The target is the acyl carrier protein of Synechococcus sp.: MSQEILEKVRSIVAEQLSVDAAEVKPESNFQNDLGADSLDTVELVMALEEAFDIEIPDEAAEGIATVGDAVSYIQEKKG

The starting design is a 75-residue minibinder: VKKTSKKFKDVRKLLIEYRKFEKDNASDDDVEEIEKKLSNLVSSMKKEIGDNDDDAEEIDFVYDKLLERIRKRRS

All structures here are models, and computation, not experiment, decides whether a mutation strengthens binding, weakens it or leaves it alone.

The binder lays its first and third helices against the target. On the first, Phe8, Val11 and Leu15 cover a hydrophobic patch around target Val42, while Arg12 pairs with target Glu49 and Asp58. On the third, Val62 and Leu66 rest on target Leu39, and Lys65 and Arg69 form salt bridges with target Asp37 and Glu43. Each mutation is made in the binder, starting from the working design, meaning the best one so far.

What does Lys65Leu do, given that the lysine pairs with target Asp37 and lies against Leu39? Computed binding goes down sharply, and the model finds no reliable placement for the binder. Leucine could suit target Leu39 but has nothing to offer the aspartate, so the lost salt bridge may be part of the cost.

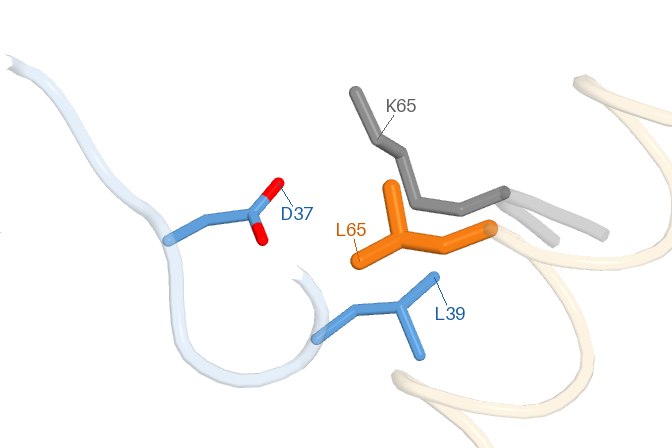
Lys65Leu beside target Asp37 and Leu39, with the old side chain gray, the new one orange and target residues blue. These views use one predicted model apiece and draw its polar contacts as dashes; the description keeps to bonds found in a majority of the models.

How does Lys2Glu/Lys9Trp fare, when Lys2 has no lasting contact and Lys9 only grazes target Asp58? This candidate is far inferior by the score, and its position on the target is uncertain. So little contact is at stake that it cannot explain the drop. A more negative binder facing an acidic surface, or the bulk of tryptophan, could be responsible.

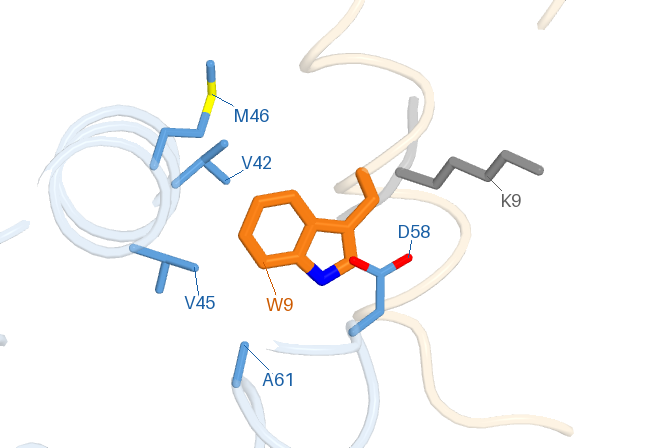
Lys9Trp, overlaid on the earlier pose, with target Val42, Val45, Met46, Asp58 and Ala61.

What happens with Phe8Tyr/Lys9Leu/Lys65Met? Phe8 sits against target Val42, Val45, Asp58 and Ala61, Lys9 skims Asp58, and Lys65 pairs with Asp37. Computed binding falls a long way, with no dependable pose. The candidate brings a hydroxyl to a largely nonpolar site and removes two positive charges, and these effects cannot be separated.

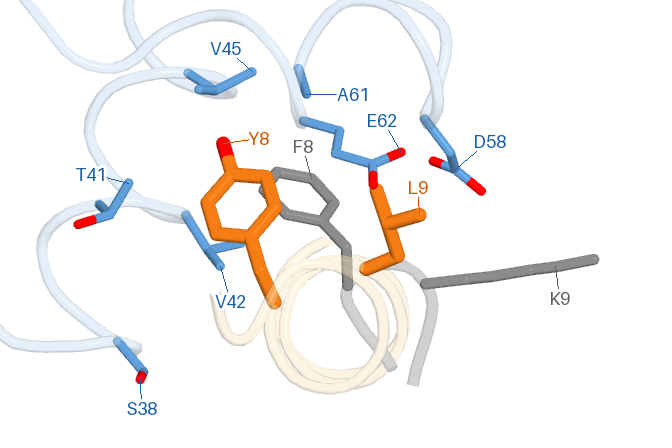
Phe8Tyr and Lys9Leu near target Val42, Val45, Asp58 and Ala61.

What about Val1Ser/Ser5Ala? Val1 makes no regular contact, while Ser5 touches target Asp58 and Glu59 and hydrogen bonds to Glu62. Computed binding goes up, and this becomes the working design. Ala5 rests on target Glu59, and Ser1 now makes a backbone hydrogen bond to Glu62. Alanine may also steady the first helix, though neither mutation can be credited alone.

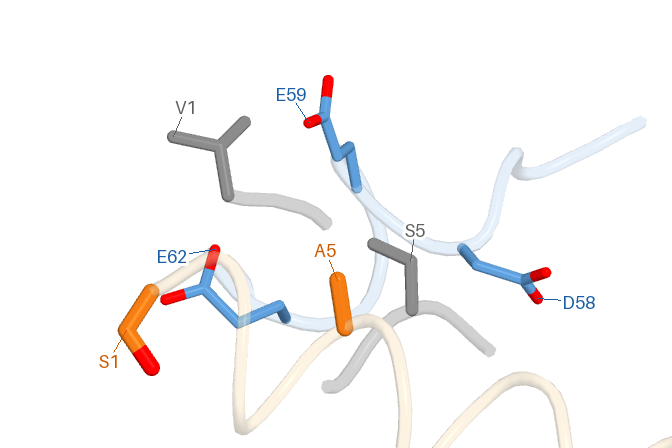
Ser5Ala and Val1Ser with target Asp58, Glu59 and Glu62.

How does the design respond to Ser1Gln/Arg19Gln? Ser1 has its backbone bond to target Glu62, and in the working design Arg19 lies on target Met46 and pairs with Glu50. The result is much inferior by the score and has no trustworthy placement. Glutamine cannot form that salt bridge, a plausible cause, although the change at position 1 may contribute.

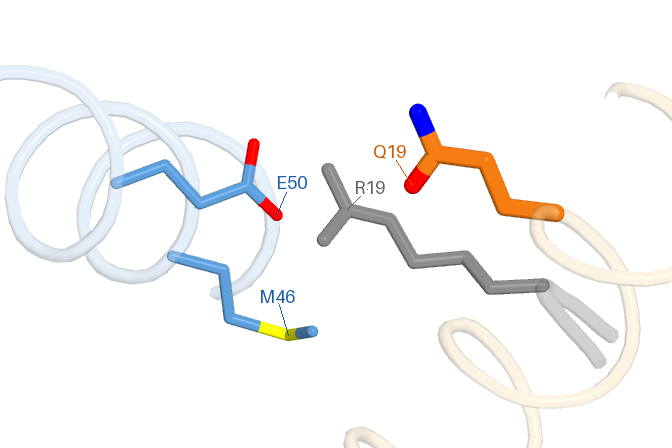
Arg19Gln, overlaid on the earlier pose, with target Met46 and Glu50.

What comes of Phe8Leu/Val62Ile/Arg69Phe? Phe8 fills the site around target Thr41, Val42, Val45 and Ala61, Val62 touches target Leu39, and Arg69 pairs with Glu43. Computed binding goes down steeply, and the binder settles into no clear position. A smaller anchor, extra bulk near target Leu39 and a missing salt bridge could each play a part.

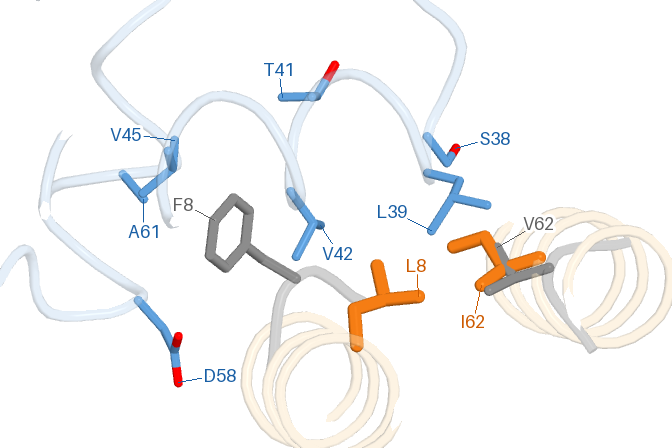
Phe8Leu and Val62Ile, overlaid on the earlier pose, with target Ser38, Leu39, Val42, Val45 and Ala61.

What is the effect of Thr4Gly, where the threonine leans on target Glu62? The candidate is superior by the score and is carried forward. Gly4 hardly reaches that glutamate, and binder Lys65 loses its contact with target Leu39. These contacts do not explain the gain; perhaps removing a branched side chain lets the start of the helix sit more easily.

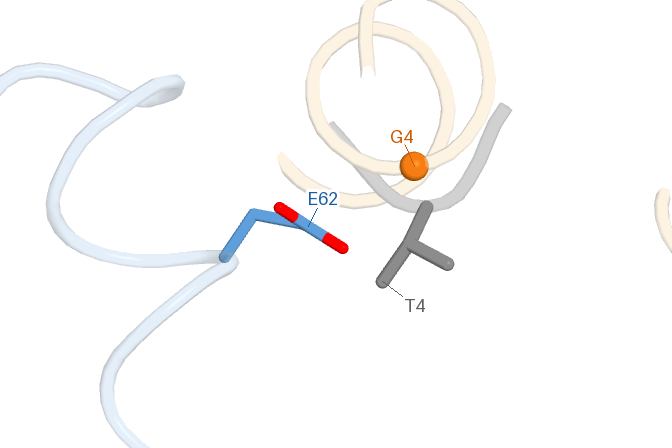
Thr4Gly next to target Glu62.

Where does Lys2Ser/Lys9Gly/Val11Met lead? Lys2 is clear of the target, Lys9 now lies against target Asp58, and Val11 touches Leu39 and Val42. Computed binding goes up, and all three mutations join the working design. Ser2 stays clear, Gly9 just brushes target Asp58, and Met11 rests on Val42. Binder Ile16 also gains target Met46, and binder Val62 gains Ser38. Flexible methionine may let the helices settle closer, but its share is unknown. Evidently neither lysine is indispensable.

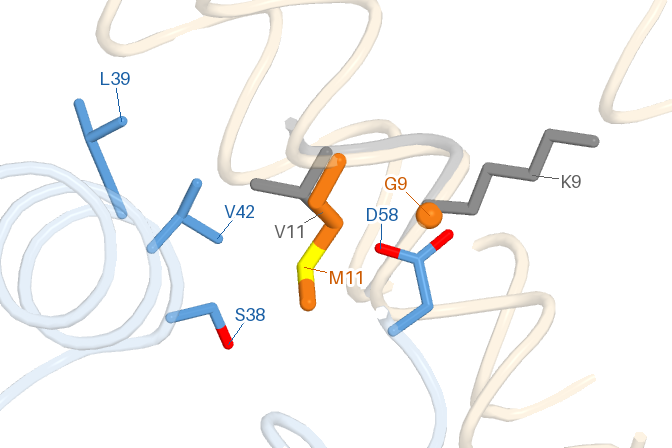
Val11Met and Lys9Gly with target Ser38, Leu39, Val42 and Asp58.

What does Val62Ile do by itself, with the valine touching target Ser38 and Leu39? It is inferior by the score. Isoleucine keeps both contacts, but binder Lys65 loses its salt bridge to target Asp37. The extra carbon may nudge the third helix out of place.

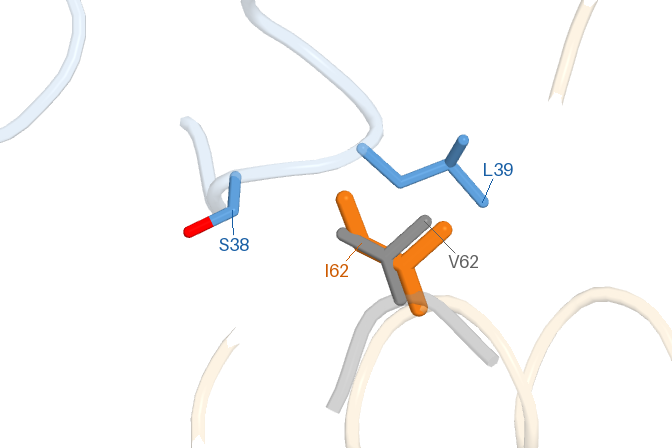
Val62Ile against target Ser38 and Leu39.

How does Ala5Gln/Phe8Gly turn out? Ala5 lies on target Asp58 and Glu59, and Phe8 on Val42, Val45 and Ala61. There is a large fall in computed binding. Both new residues merely graze target Asp58. Binder Gly9 gains a backbone hydrogen bond to it, but Arg12 comes off target Val42 and Ile16 off Met46. The space left by the aromatic ring is the likeliest cause, though glutamine may add to the loss.

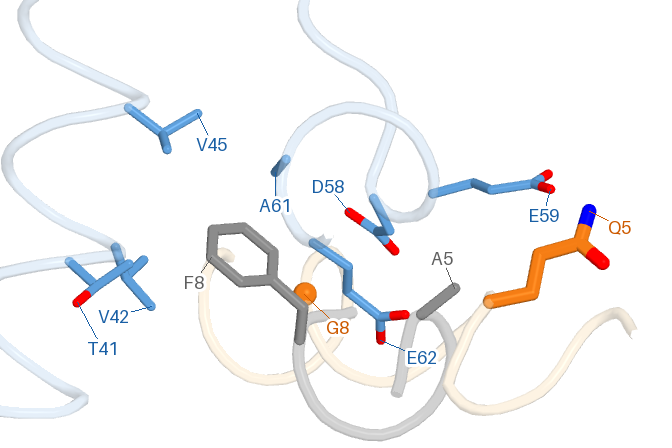
Phe8Gly and Ala5Gln with target Val42, Val45, Asp58, Glu59 and Ala61.

And Arg12Tyr? The arginine touches target Val42 and Met46, forms salt bridges with Glu49 and Asp58, and hydrogen bonds to the backbone of Ile56. By the score, the candidate is far inferior. Tyrosine contacts target Met46 and hydrogen bonds to Glu49, but both salt bridges and the backbone bond vanish, as does binder Lys65's pairing with target Asp37. This site appears to need arginine's positive charge and its several hydrogen bond donors.

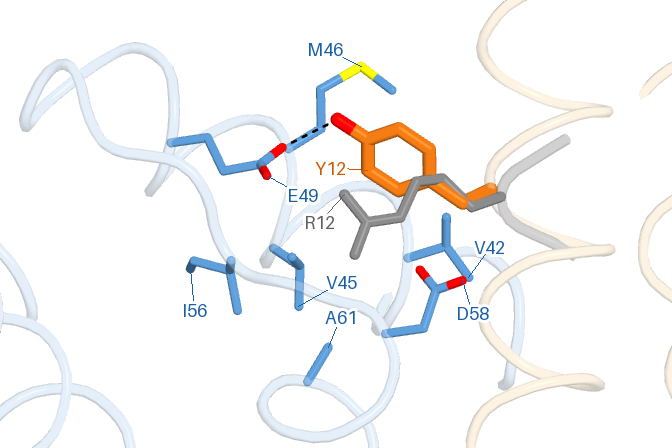
Arg12Tyr among target Val42, Met46, Glu49, Ile56 and Asp58.

What follows from Leu15Phe/Arg69Gln? Leu15 sits among target Leu39, Val42, Glu43 and Met46, while Arg69 touches Leu39 and pairs with Glu43. Computed binding is about level, and the working design stands. Phe15 keeps the same neighbours, and Gln69 gives up the salt bridge and scarcely meets target Leu39. Binder Phe8 picks up target Thr41, while Arg19 leaves Met46. Either both mutations are tolerated or one offsets the other.

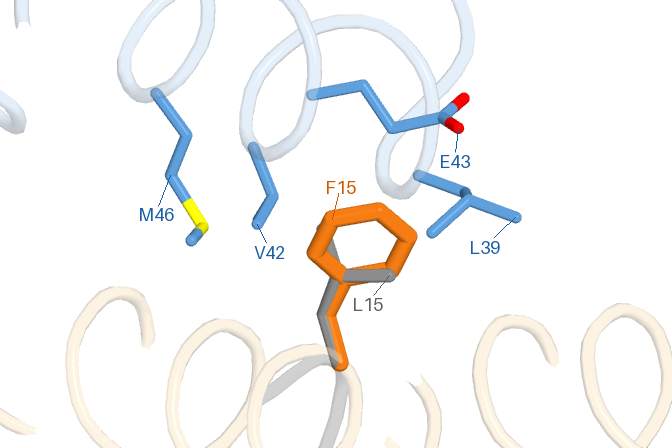
Leu15Phe with target Leu39, Val42, Glu43 and Met46.

What is the result of Lys23Arg, at a loop position with no persistent target contact? Computed binding is essentially unchanged, so the mutation is not kept. Arginine makes no lasting contact either, and retaining the same charge outside the interface probably alters little.

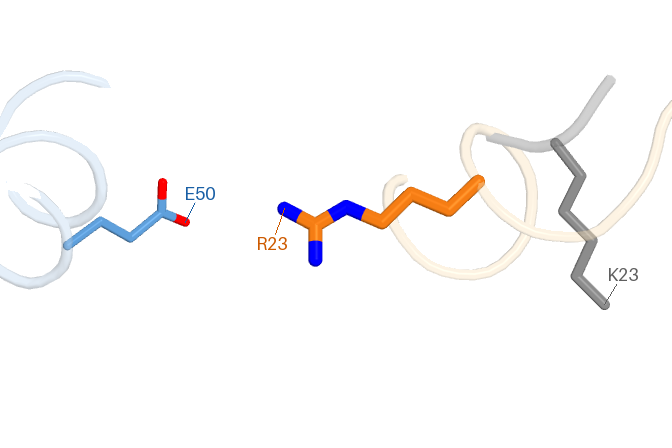
Lys23Arg shown with target Glu50.

How does Val62Leu compare with the valine that meets target Ser38 and Leu39? Computed binding goes down. Leucine holds target Leu39 but loses Ser38, and the salt bridge from binder Lys65 to target Asp37 disappears again. With both isoleucine and leucine faring worse, this spot seems sized for valine.

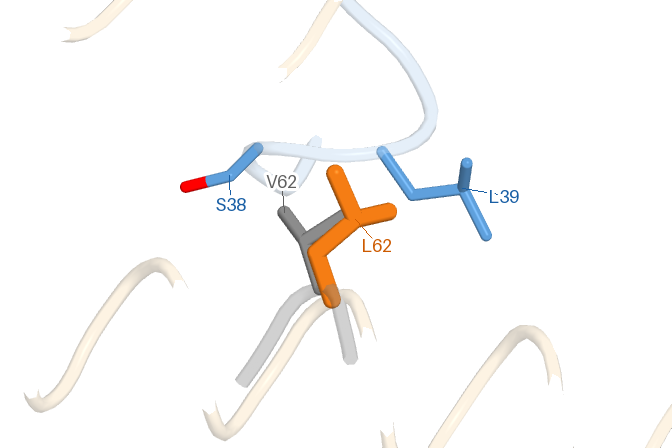
Val62Leu beside target Ser38 and Leu39.

What does Arg12Tyr/Phe61Gln bring? Arg12 holds its network with target Glu49, Ile56 and Asp58, and binder Phe61 lies against target Asp37. The pair is markedly inferior by the score and yields no convincing pose. Arg12Tyr was already very costly alone, so this says little about position 61.

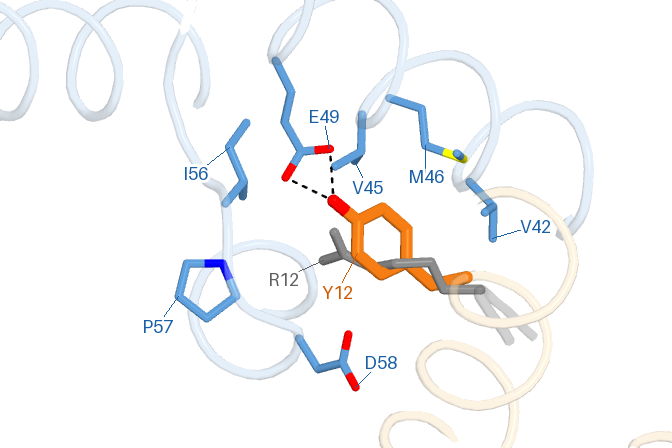
Arg12Tyr with target Met46, Glu49, Ile56, Pro57 and Asp58.

What happens under Met11Trp, where the methionine rests on target Val42? Computed binding goes down heavily. Tryptophan only skims that valine, and binder Leu15, Ile16 and Val62 lose target Glu43, Met46 and Ser38, respectively. A position that accepts valine and methionine may lack room for a rigid double ring, which could prop the two surfaces apart.

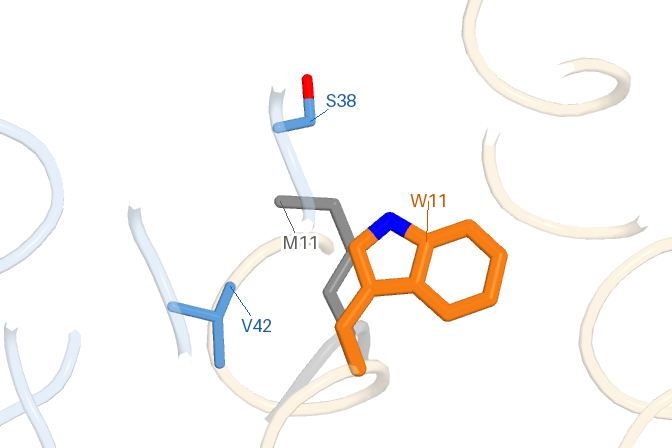
Met11Trp near target Ser38 and Val42.

How does Lys65Asp fare, replacing a lysine that pairs with target Asp37 and once more touches Leu39? It proves inferior by the score. Asp65 still touches target Leu39 but puts a negative charge beside Asp37. Binder Phe61 and Val62 lose target Asp37 and Ser38, although Met11 gains Ser38. Repulsion is a reasonable explanation, yet leucine here cost more, so charge cannot be the whole story.

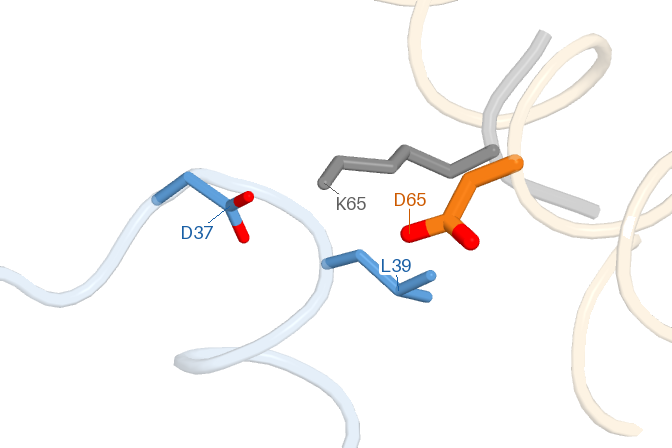
Lys65Asp with target Asp37 and Leu39.

The best design overall carries Val1Ser/Lys2Ser/Thr4Gly/Ser5Ala/Lys9Gly/Val11Met. It is far superior to the start by the score, and its interface is predicted with confidence.

Its sequence is: SSKGAKKFGDMRKLLIEYRKFEKDNASDDDVEEIEKKLSNLVSSMKKEIGDNDDDAEEIDFVYDKLLERIRKRRS

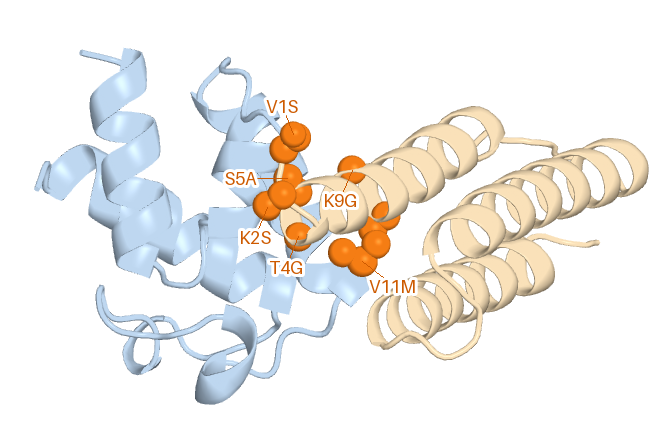
The final complex, with the target pale blue, the binder pale orange and side chains that differ from the start as orange spheres.

For this target, the predictions favor a nonpolar core bordered by positive charges. The core is the binder's Phe8 against target Val42, Val45 and Ala61, a flexible Met11 on Val42, and leucine or possibly phenylalanine at position 15 over Leu39 and Met46. Compact Val62 and Leu66 complete the cover of target Leu39.

Around that core, the best supported charged residues are the binder's Arg12, reaching target Glu49, Asp58 and the Ile56 backbone, and Lys65, facing Asp37. Arg19 opposite target Glu50 also looks useful, though it was never changed alone, while Arg69 may be more negotiable. Small residues are favored at binder positions 4, 5 and 9, near target Asp58, Glu59 and Glu62. The models argue against tryptophan at 11, side chains larger than valine at 62 and giving up the positive charge at 12 or 65, and, on evidence from combined mutations only, against replacing Phe8.